# Nanobody substitutions at an interface with ribosomal protein uL30

The target is large ribosomal subunit protein uL30 from Sulfurisphaera tokodaii.

Target sequence: MTRLLGIIRIRGYAGTPWYIQDTLKMLRLPRRFNAMVYEDSSSIRGMLKIAEPYITWGELNEEGLKLLLTRLHTKIGNLKITDDILKSQLKIESYNLFVKKIMDGEIKLHKLDDYFKLPIRLHPPSGGFKGKINRPFSVKGEFGYRGEKINELIKRMV

Starting nanobody, numbered sequentially along the chain: QVQLQESGGGLVQPGGSLRLSCAASGFTFTVFYESWVRQAPGEGREWVSAINVIYGTLYYADSVKGRFTIARDNVKNTLYLLMDSLKSDDTAVYYCARIVIDEVRGRAFIIWGQGTQVTVSS

Predicted structure:
Amino acid sequence: MTRLLGIIRIRGYAGTPWYIQDTLKMLRLPRRFNAMVYEDSSSIRGMLKIAEPYITWGELNEEGLKLLLTRLHTKIGNLKITDDILKSQLKIESYNLFVKKIMDGEIKLHKLDDYFKLPIRLHPPSGGFKGKINRPFSVKGEFGYRGEKINELIKRMV
Amino acid sequence: QVQLQESGGGLVQPGGSLRLSCAASGFTFTVFYESWVRQAPGEGREWVSAINVIYGTLYYADSVKGRFTIARDNVKNTLYLLMDSLKSDDTAVYYCARIVIDEVRGRAFIIWGQGTQVTVSS
Repeated sequence: MTRLLGIIRIRGYAGTPWYIQDTLKMLRLPRRFNAMVYEDSSSIRGMLKIAEPYITWGELNEEGLKLLLTRLHTKIGNLKITDDILKSQLKIESYNLFVKKIMDGEIKLHKLDDYFKLPIRLHPPSGGFKGKINRPFSVKGEFGYRGEKINELIKRMV
Repeated sequence: QVQLQESGGGLVQPGGSLRLSCAASGFTFTVFYESWVRQAPGEGREWVSAINVIYGTLYYADSVKGRFTIARDNVKNTLYLLMDSLKSDDTAVYYCARIVIDEVRGRAFIIWGQGTQVTVSS
């Protein structure tokens, strides 16, 4: 089954080791509060482990994907997604079908950078981070794997 | 036990060339990056060059760009650094390093080689 991961960069400080900077570049997360969506794979998991102190991630559900898409803009014109744009540029009948095709793995959002600005740029979380940004989520910090709680964080960053 | 062992260092005149090799043994980790780092006498370690093993992308420090070439032989599990147009500033101990994932521990970490001396003397 296709398993989508939502990935958010949460630290952007200078002095980051070169291999972490390169890994963040490969994940297409060059700046703080950038977000990307990838299908789960061993390659993606490896990159997540290397960049772990600078990112947080988890399993993206349909609600979380829709929230991220509210921040997605066209490459030309900087326009939000509409049914008209999806129909004319991607030959996709509707927004709901677009979401379904991404959730099913038929469309790979990270491959649509000819049409849309990627990465997705999020706001800082409303109310701020709940834990320390330099500690893992597993011990009441913010970085690393957070499972489906990534969707709750996304809700506060759109 | 995992080991990285460099070889190919030596004494060379300015303008000369050397090829460094880094042989790996005992590795069961997934390798994401391989790199060369050097340390001149009395100085900290300076990153020189790297390869992203997954995508094959090559990286060079500005100080060596155009003079050094990094390469990997996947069959022999060996990393190379071809150094041309050597200058006295290139005198250092050269280390190879790997950024790896330990699948059992679920972590990334760096493994260093023992180093090989390169001396460029006028």

All structures here, and all judgments of whether a substitution strengthens, weakens or maintains binding, come from computation rather than measurement.

## CDR1 and CDR3

Round 1 changes the binder's Phe32, in CDR1, to Pro. The starting design, our first reference, cannot be placed reliably on the target, so Phe32 has no assignable contacts. The substitution is predicted to be neutral, leaving the design as poor as before. The proline variant also lacks a dependable binding mode, and the reference is unchanged.

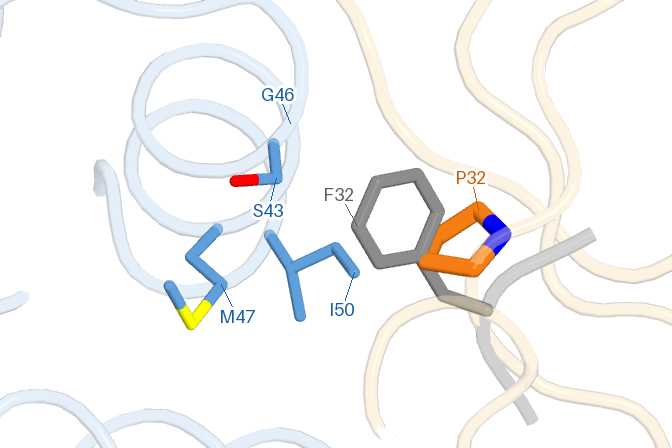
Phe32 to Pro, with the old side chain in gray, the new one in orange, and target Ser43, Gly46, Met47 and Ile50 in blue. Dashes in these pictures mark polar contacts in a single prediction; the text counts only contacts that most of the models share.

Round 2 changes the same Phe32 to Leu. Again there is no predicted gain or loss, and phenylalanine stays. With an aliphatic side chain in place of the ring, the binder's placement remains too uncertain to interpret.

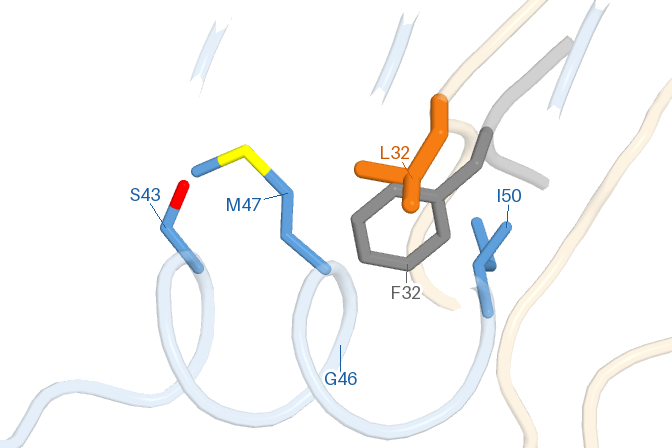
Phe32 to Leu, shown with target Ser43, Gly46, Met47 and Ile50.

Round 3 makes two substitutions in CDR3, Ile101 to Val and Gly106 to Asp, where the old contacts are likewise undefined. The result is a large predicted gain, and this variant becomes the reference. Val101 rests against target Gly46 and Ile50, while Asp106 lies against target Lys49 and forms a salt bridge with it. A glycine leaves the helix backbone exposed, and valine may fit this surface where the longer isoleucine crowds it. Aspartate supplies a complementary charge nearby. Because the substitutions arrive together, neither can be given the credit alone.

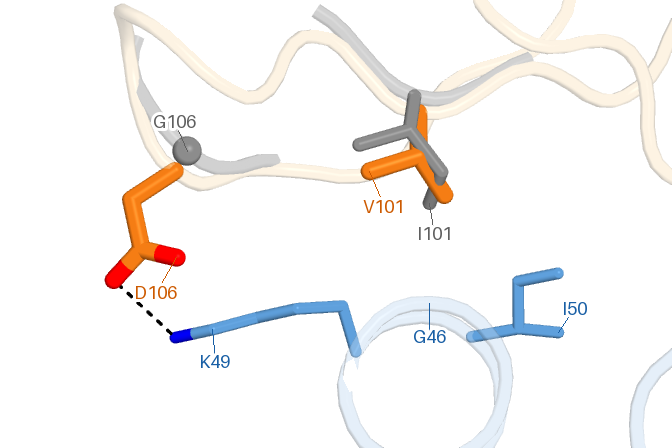
Ile101 to Val and Gly106 to Asp, with target Gly46, Lys49 and Ile50.

Round 4 combines Phe32 to His with Ile99 to Val in CDR3. In the reference, Phe32 touches target Gly46, Met47 and Ile50, and Ile99 touches target Trp18, Tyr19 and Ile50. The pair is predicted to be neutral and is not kept. His32 gives up target Met47 and Val99 gives up target Trp18, while binder Tyr33 picks up target Ile50. That new packing may offset what the smaller side chains lose.

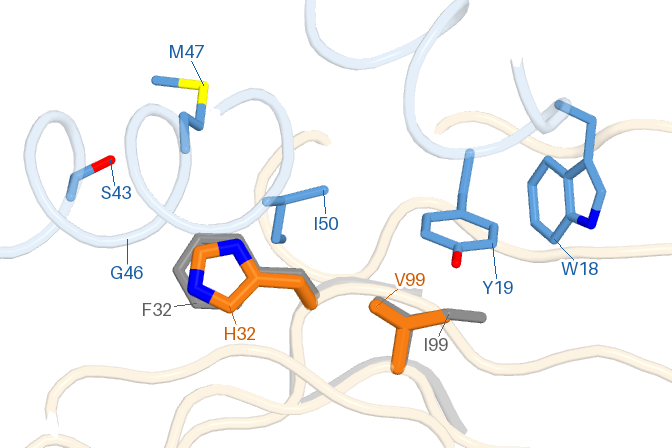
Phe32 to His and Ile99 to Val, with target Trp18, Tyr19, Gly46, Met47 and Ile50.

## CDR2 and the CDR3 contact with target Lys49

Round 5 changes Tyr59 to Phe in CDR2. The tyrosine lies against target Asp22 and hydrogen-bonds to it. Predicted binding is essentially unchanged, so the reference keeps Tyr59. Without the hydroxyl, Phe59 loses the hydrogen bond, but it stays against target Asp22 and also meets target Trp18. An exposed hydrogen bond competes with water, so this one may be worth no more than the aromatic contact that replaces it.

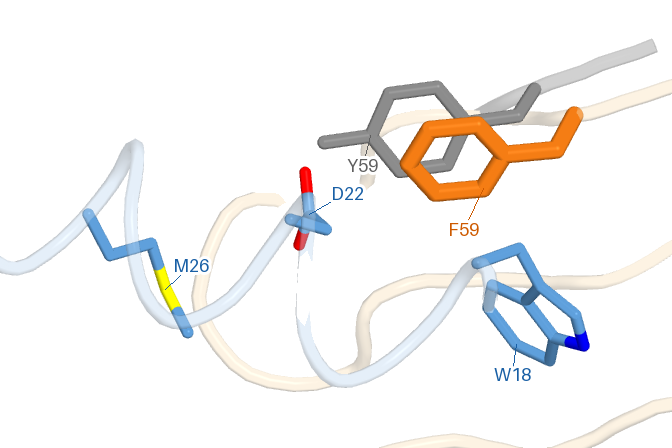
Tyr59 to Phe, with target Trp18, Asp22 and Met26.

Round 6 pairs Leu58 to Lys with Asp106 to Asn. Leu58, in CDR2, has no persistent partner on the target, whereas Asp106 makes the salt bridge to target Lys49. The predicted effect is neutral, and neither substitution is retained. Lys58 remains unengaged. Asn106 still lies against the target lysine, now with a hydrogen bond involving the backbone, and binder Tyr33 again reaches target Ile50. A neutral polar group seems able to stand in for the charge.

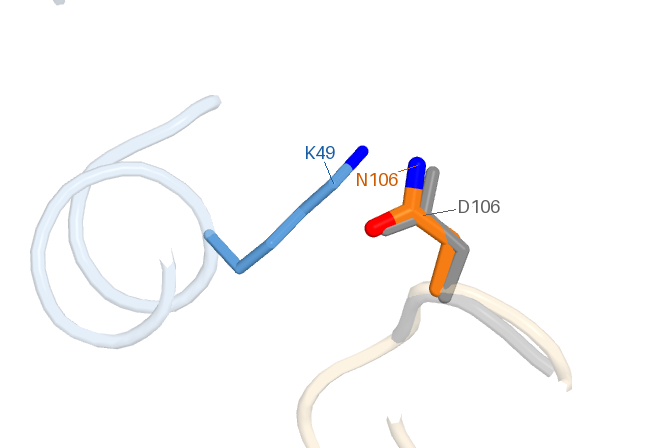
Asp106 to Asn beside target Lys49.

Round 7 makes Tyr55 to Asn and Thr57 to Gly, both in CDR2. Tyr55 rests on target Met26, and Thr57 has no lasting target contact. Together they give a slight predicted gain and enter the reference. Asn55 only grazes target Met26, but binder Asn52 now packs against it. Less bulk and a more flexible backbone may let the loop settle differently around the methionine, though the two effects cannot be separated.

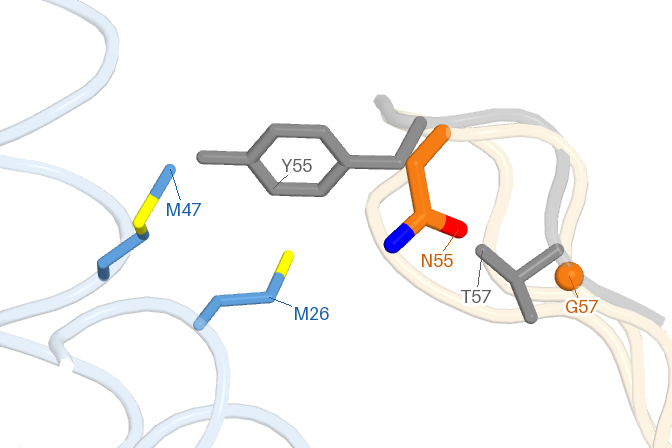
Tyr55 to Asn and Thr57 to Gly, with target Met26 and Met47.

Round 8 combines Asp106 to Asn with Phe109 to Leu in CDR3. Asp106 pairs with target Lys49, while Phe109 does not consistently touch the target. The combination is predicted to be neutral, and the reference stands. Asn106 again trades the salt bridge for a backbone hydrogen bond, and Leu109 finds no partner. Binder Ala108 loses target Lys49 as binder Ile54 gains target Met26, shifts that may roughly cancel.

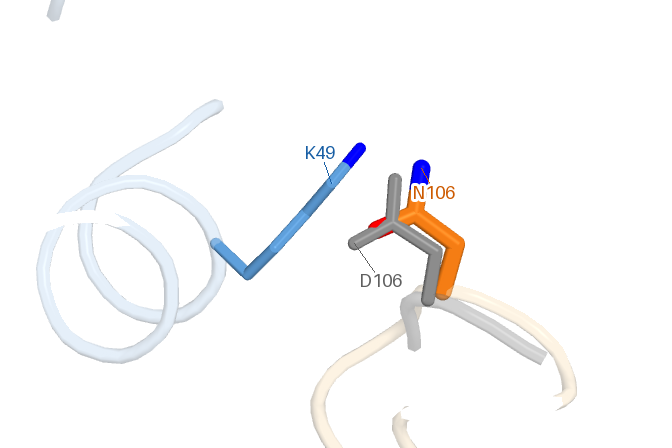
Asp106 to Asn in the round 8 variant, with target Lys49.

Round 9 changes Ile54 to Leu in CDR2, where the isoleucine only brushes target Met26 and Met47. This is predicted neither to stabilize nor to destabilize the complex, and Ile54 stays. Leu54 sits more fully against both methionines. Their flexible side chains may accommodate either isomer, so closer contact need not bring a predicted gain.

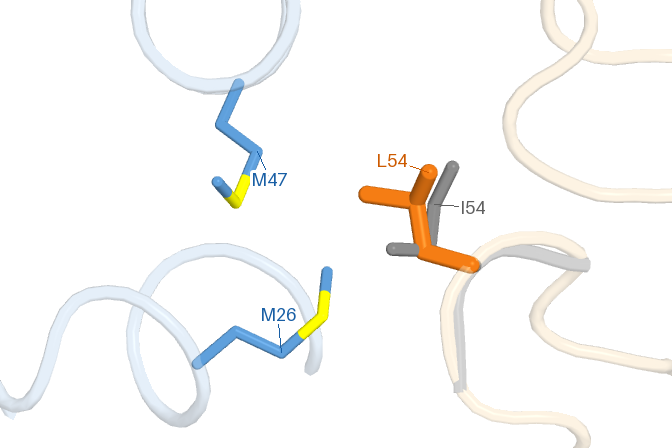
Ile54 to Leu, with target Met26 and Met47.

Round 10 changes Ala50 to Val, at a CDR2 position touching target Trp18. Modelled binding holds level, and alanine is retained. Val50 still touches the tryptophan, but the neighboring contacts shift. Binder Ser35 and Trp47 lose target Trp18 while binder Tyr59 gains it, Trp47 meets target Tyr19, and binder Asn52 no longer packs against target Met26. The added bulk appears to redistribute the packing without improving it.

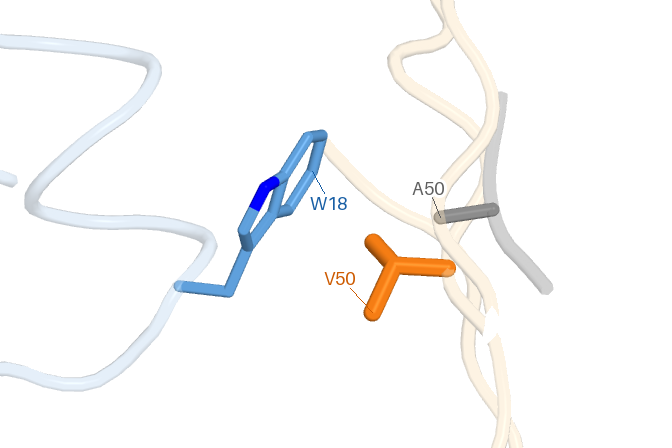
Ala50 to Val beside target Trp18.

## Position 34 in CDR1

Round 11 couples Glu34 to Asp with Asp106 to Asn. Glu34 has no regular contact with the target, and Asp106 holds its salt bridge to target Lys49. The prediction is neutral, so both are set aside. Asp34 is also out of contact, and Asn106 keeps only its packing against the lysine. Binder Ile54 gains target Met26, while binder Ile99 loses target Trp18. The salt bridge again looks dispensable.

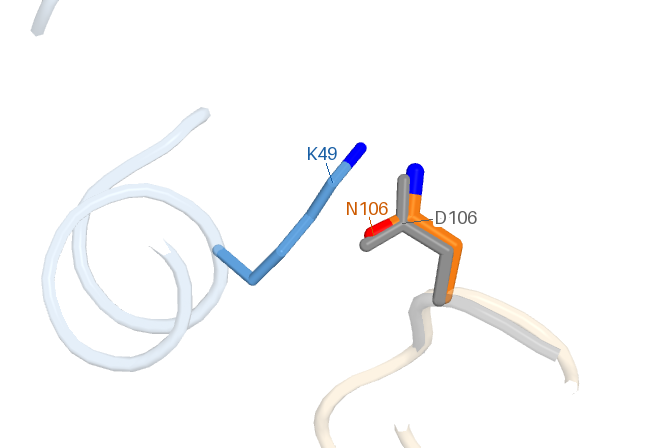
Asp106 to Asn in the round 11 variant, with target Lys49.

Round 12 changes the noncontacting Glu34 to Met on its own. The substitution is predicted to be beneficial and joins the reference. Met34 makes no sustained target contact either. Binder Ile54 gains target Met26, but it also does so in neutral rounds, so the contacts do not explain the gain. One possibility is that an uncharged, hydrophobic residue supports the binding loops better than either glutamate or aspartate.

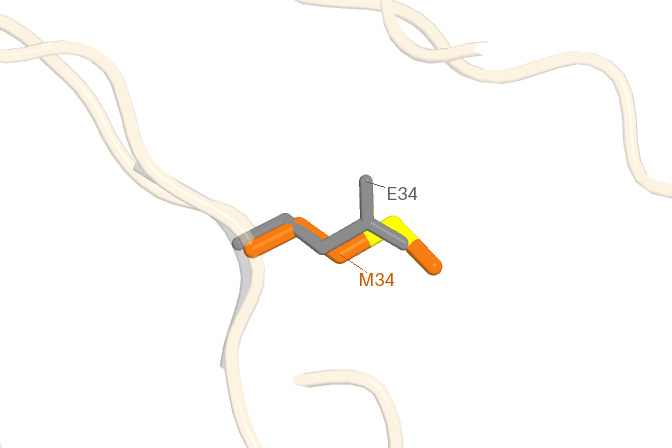
Glu34 to Met, with no target residue near enough to be drawn.

## CDR3 against target Gly46, Lys49 and Ile50

Round 13 changes Val101 to Leu, replacing a side chain seated on target Gly46 and Ile50. The predicted loss is large, and Val101 stays. Leu101 leaves both partners and touches target Lys49 instead. Binder Ile99 also loses target Ile50, binder Ala108 loses target Lys49, and binder Ile110 loses target Tyr19. Leucine probably cannot fit the valine's space and displaces the loop. A size limit would also be consistent with the poor showing of the designs carrying Ile101.

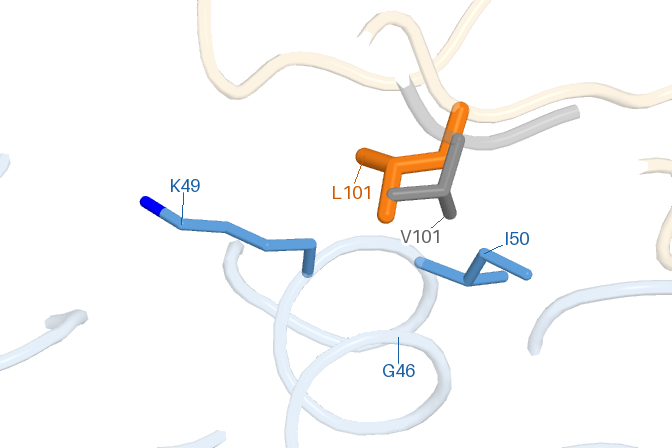
Val101 to Leu, with target Gly46, Lys49 and Ile50.

Round 14 combines Asp106 to Asn with Ala108 to Pro. Asp106 pairs with target Lys49, and Ala108 lies against target Lys49 and Ile50. The pair is predicted to destabilize the complex greatly and is discarded. Both new residues keep their packing partners, although the salt bridge is gone. Elsewhere, packing is lost between binder Val101 and target Gly46, binder Ile99 and target Ile50, and binder Asn52 and target Met26. Since Asn106 appears in three neutral variants, proline is the likelier cause, though it is not tested alone. Its ring restricts the backbone and removes an amide hydrogen, which could distort CDR3.

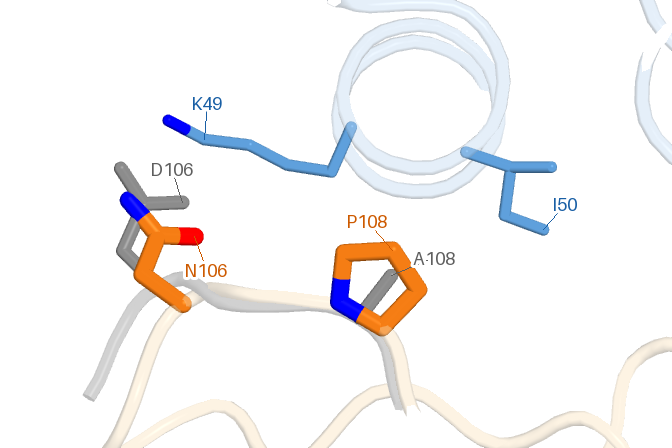
Ala108 to Pro and Asp106 to Asn, with target Lys49 and Ile50.

## The whole interface

The best design is the reference established in round 12. It carries Glu34 to Met, Tyr55 to Asn, Thr57 to Gly, Ile101 to Val and Gly106 to Asp. It shows a large predicted gain over the start, and its interface is modelled with confidence.

Final nanobody: QVQLQESGGGLVQPGGSLRLSCAASGFTFTVFYMSWVRQAPGEGREWVSAINVINGGLYYADSVKGRFTIARDNVKNTLYLLMDSLKSDDTAVYYCARIVVDEVRDRAFIIWGQGTQVTVSS

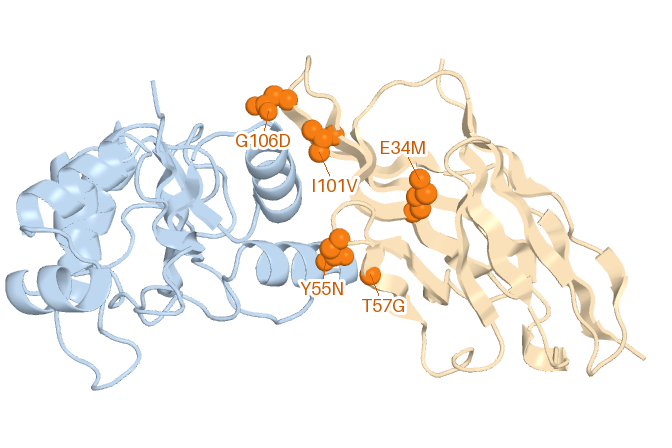
The final complex, with the target in pale blue, the binder in pale orange and the side chains that differ from the start as orange spheres.

The predictions favor a binder that covers two helical patches of the target. On the first, target Trp18 and Tyr19 take mostly aromatic and aliphatic packing, shared among binder Tyr33, Ser35, Ala50, Ile99, Ile110 and framework Trp47. Target Asp22 takes hydrogen bonds from binder Tyr33, Asn52 and Tyr59, although the last appears replaceable. Tyr33, never varied here, also hydrogen-bonds to target Thr23 and the backbone of target Tyr19. Binder Asn52 and Ile54 cover target Met26.

On the second patch, target Gly46 and Ile50 favor closely fitted nonpolar side chains. Binder Phe32 and a compact Val101 touch both, with Ile99 and Ala108 also against the target isoleucine. Target Lys49 accepts either aspartate or asparagine at binder position 106. Away from the main contacts, the predictions prefer methionine to an acidic residue at binder position 34, and slightly prefer Asn55 and Gly57 as a pair. Above all, they favor keeping CDR3 closely seated, which means avoiding a side chain larger than valine at position 101 and, probably, proline at position 108.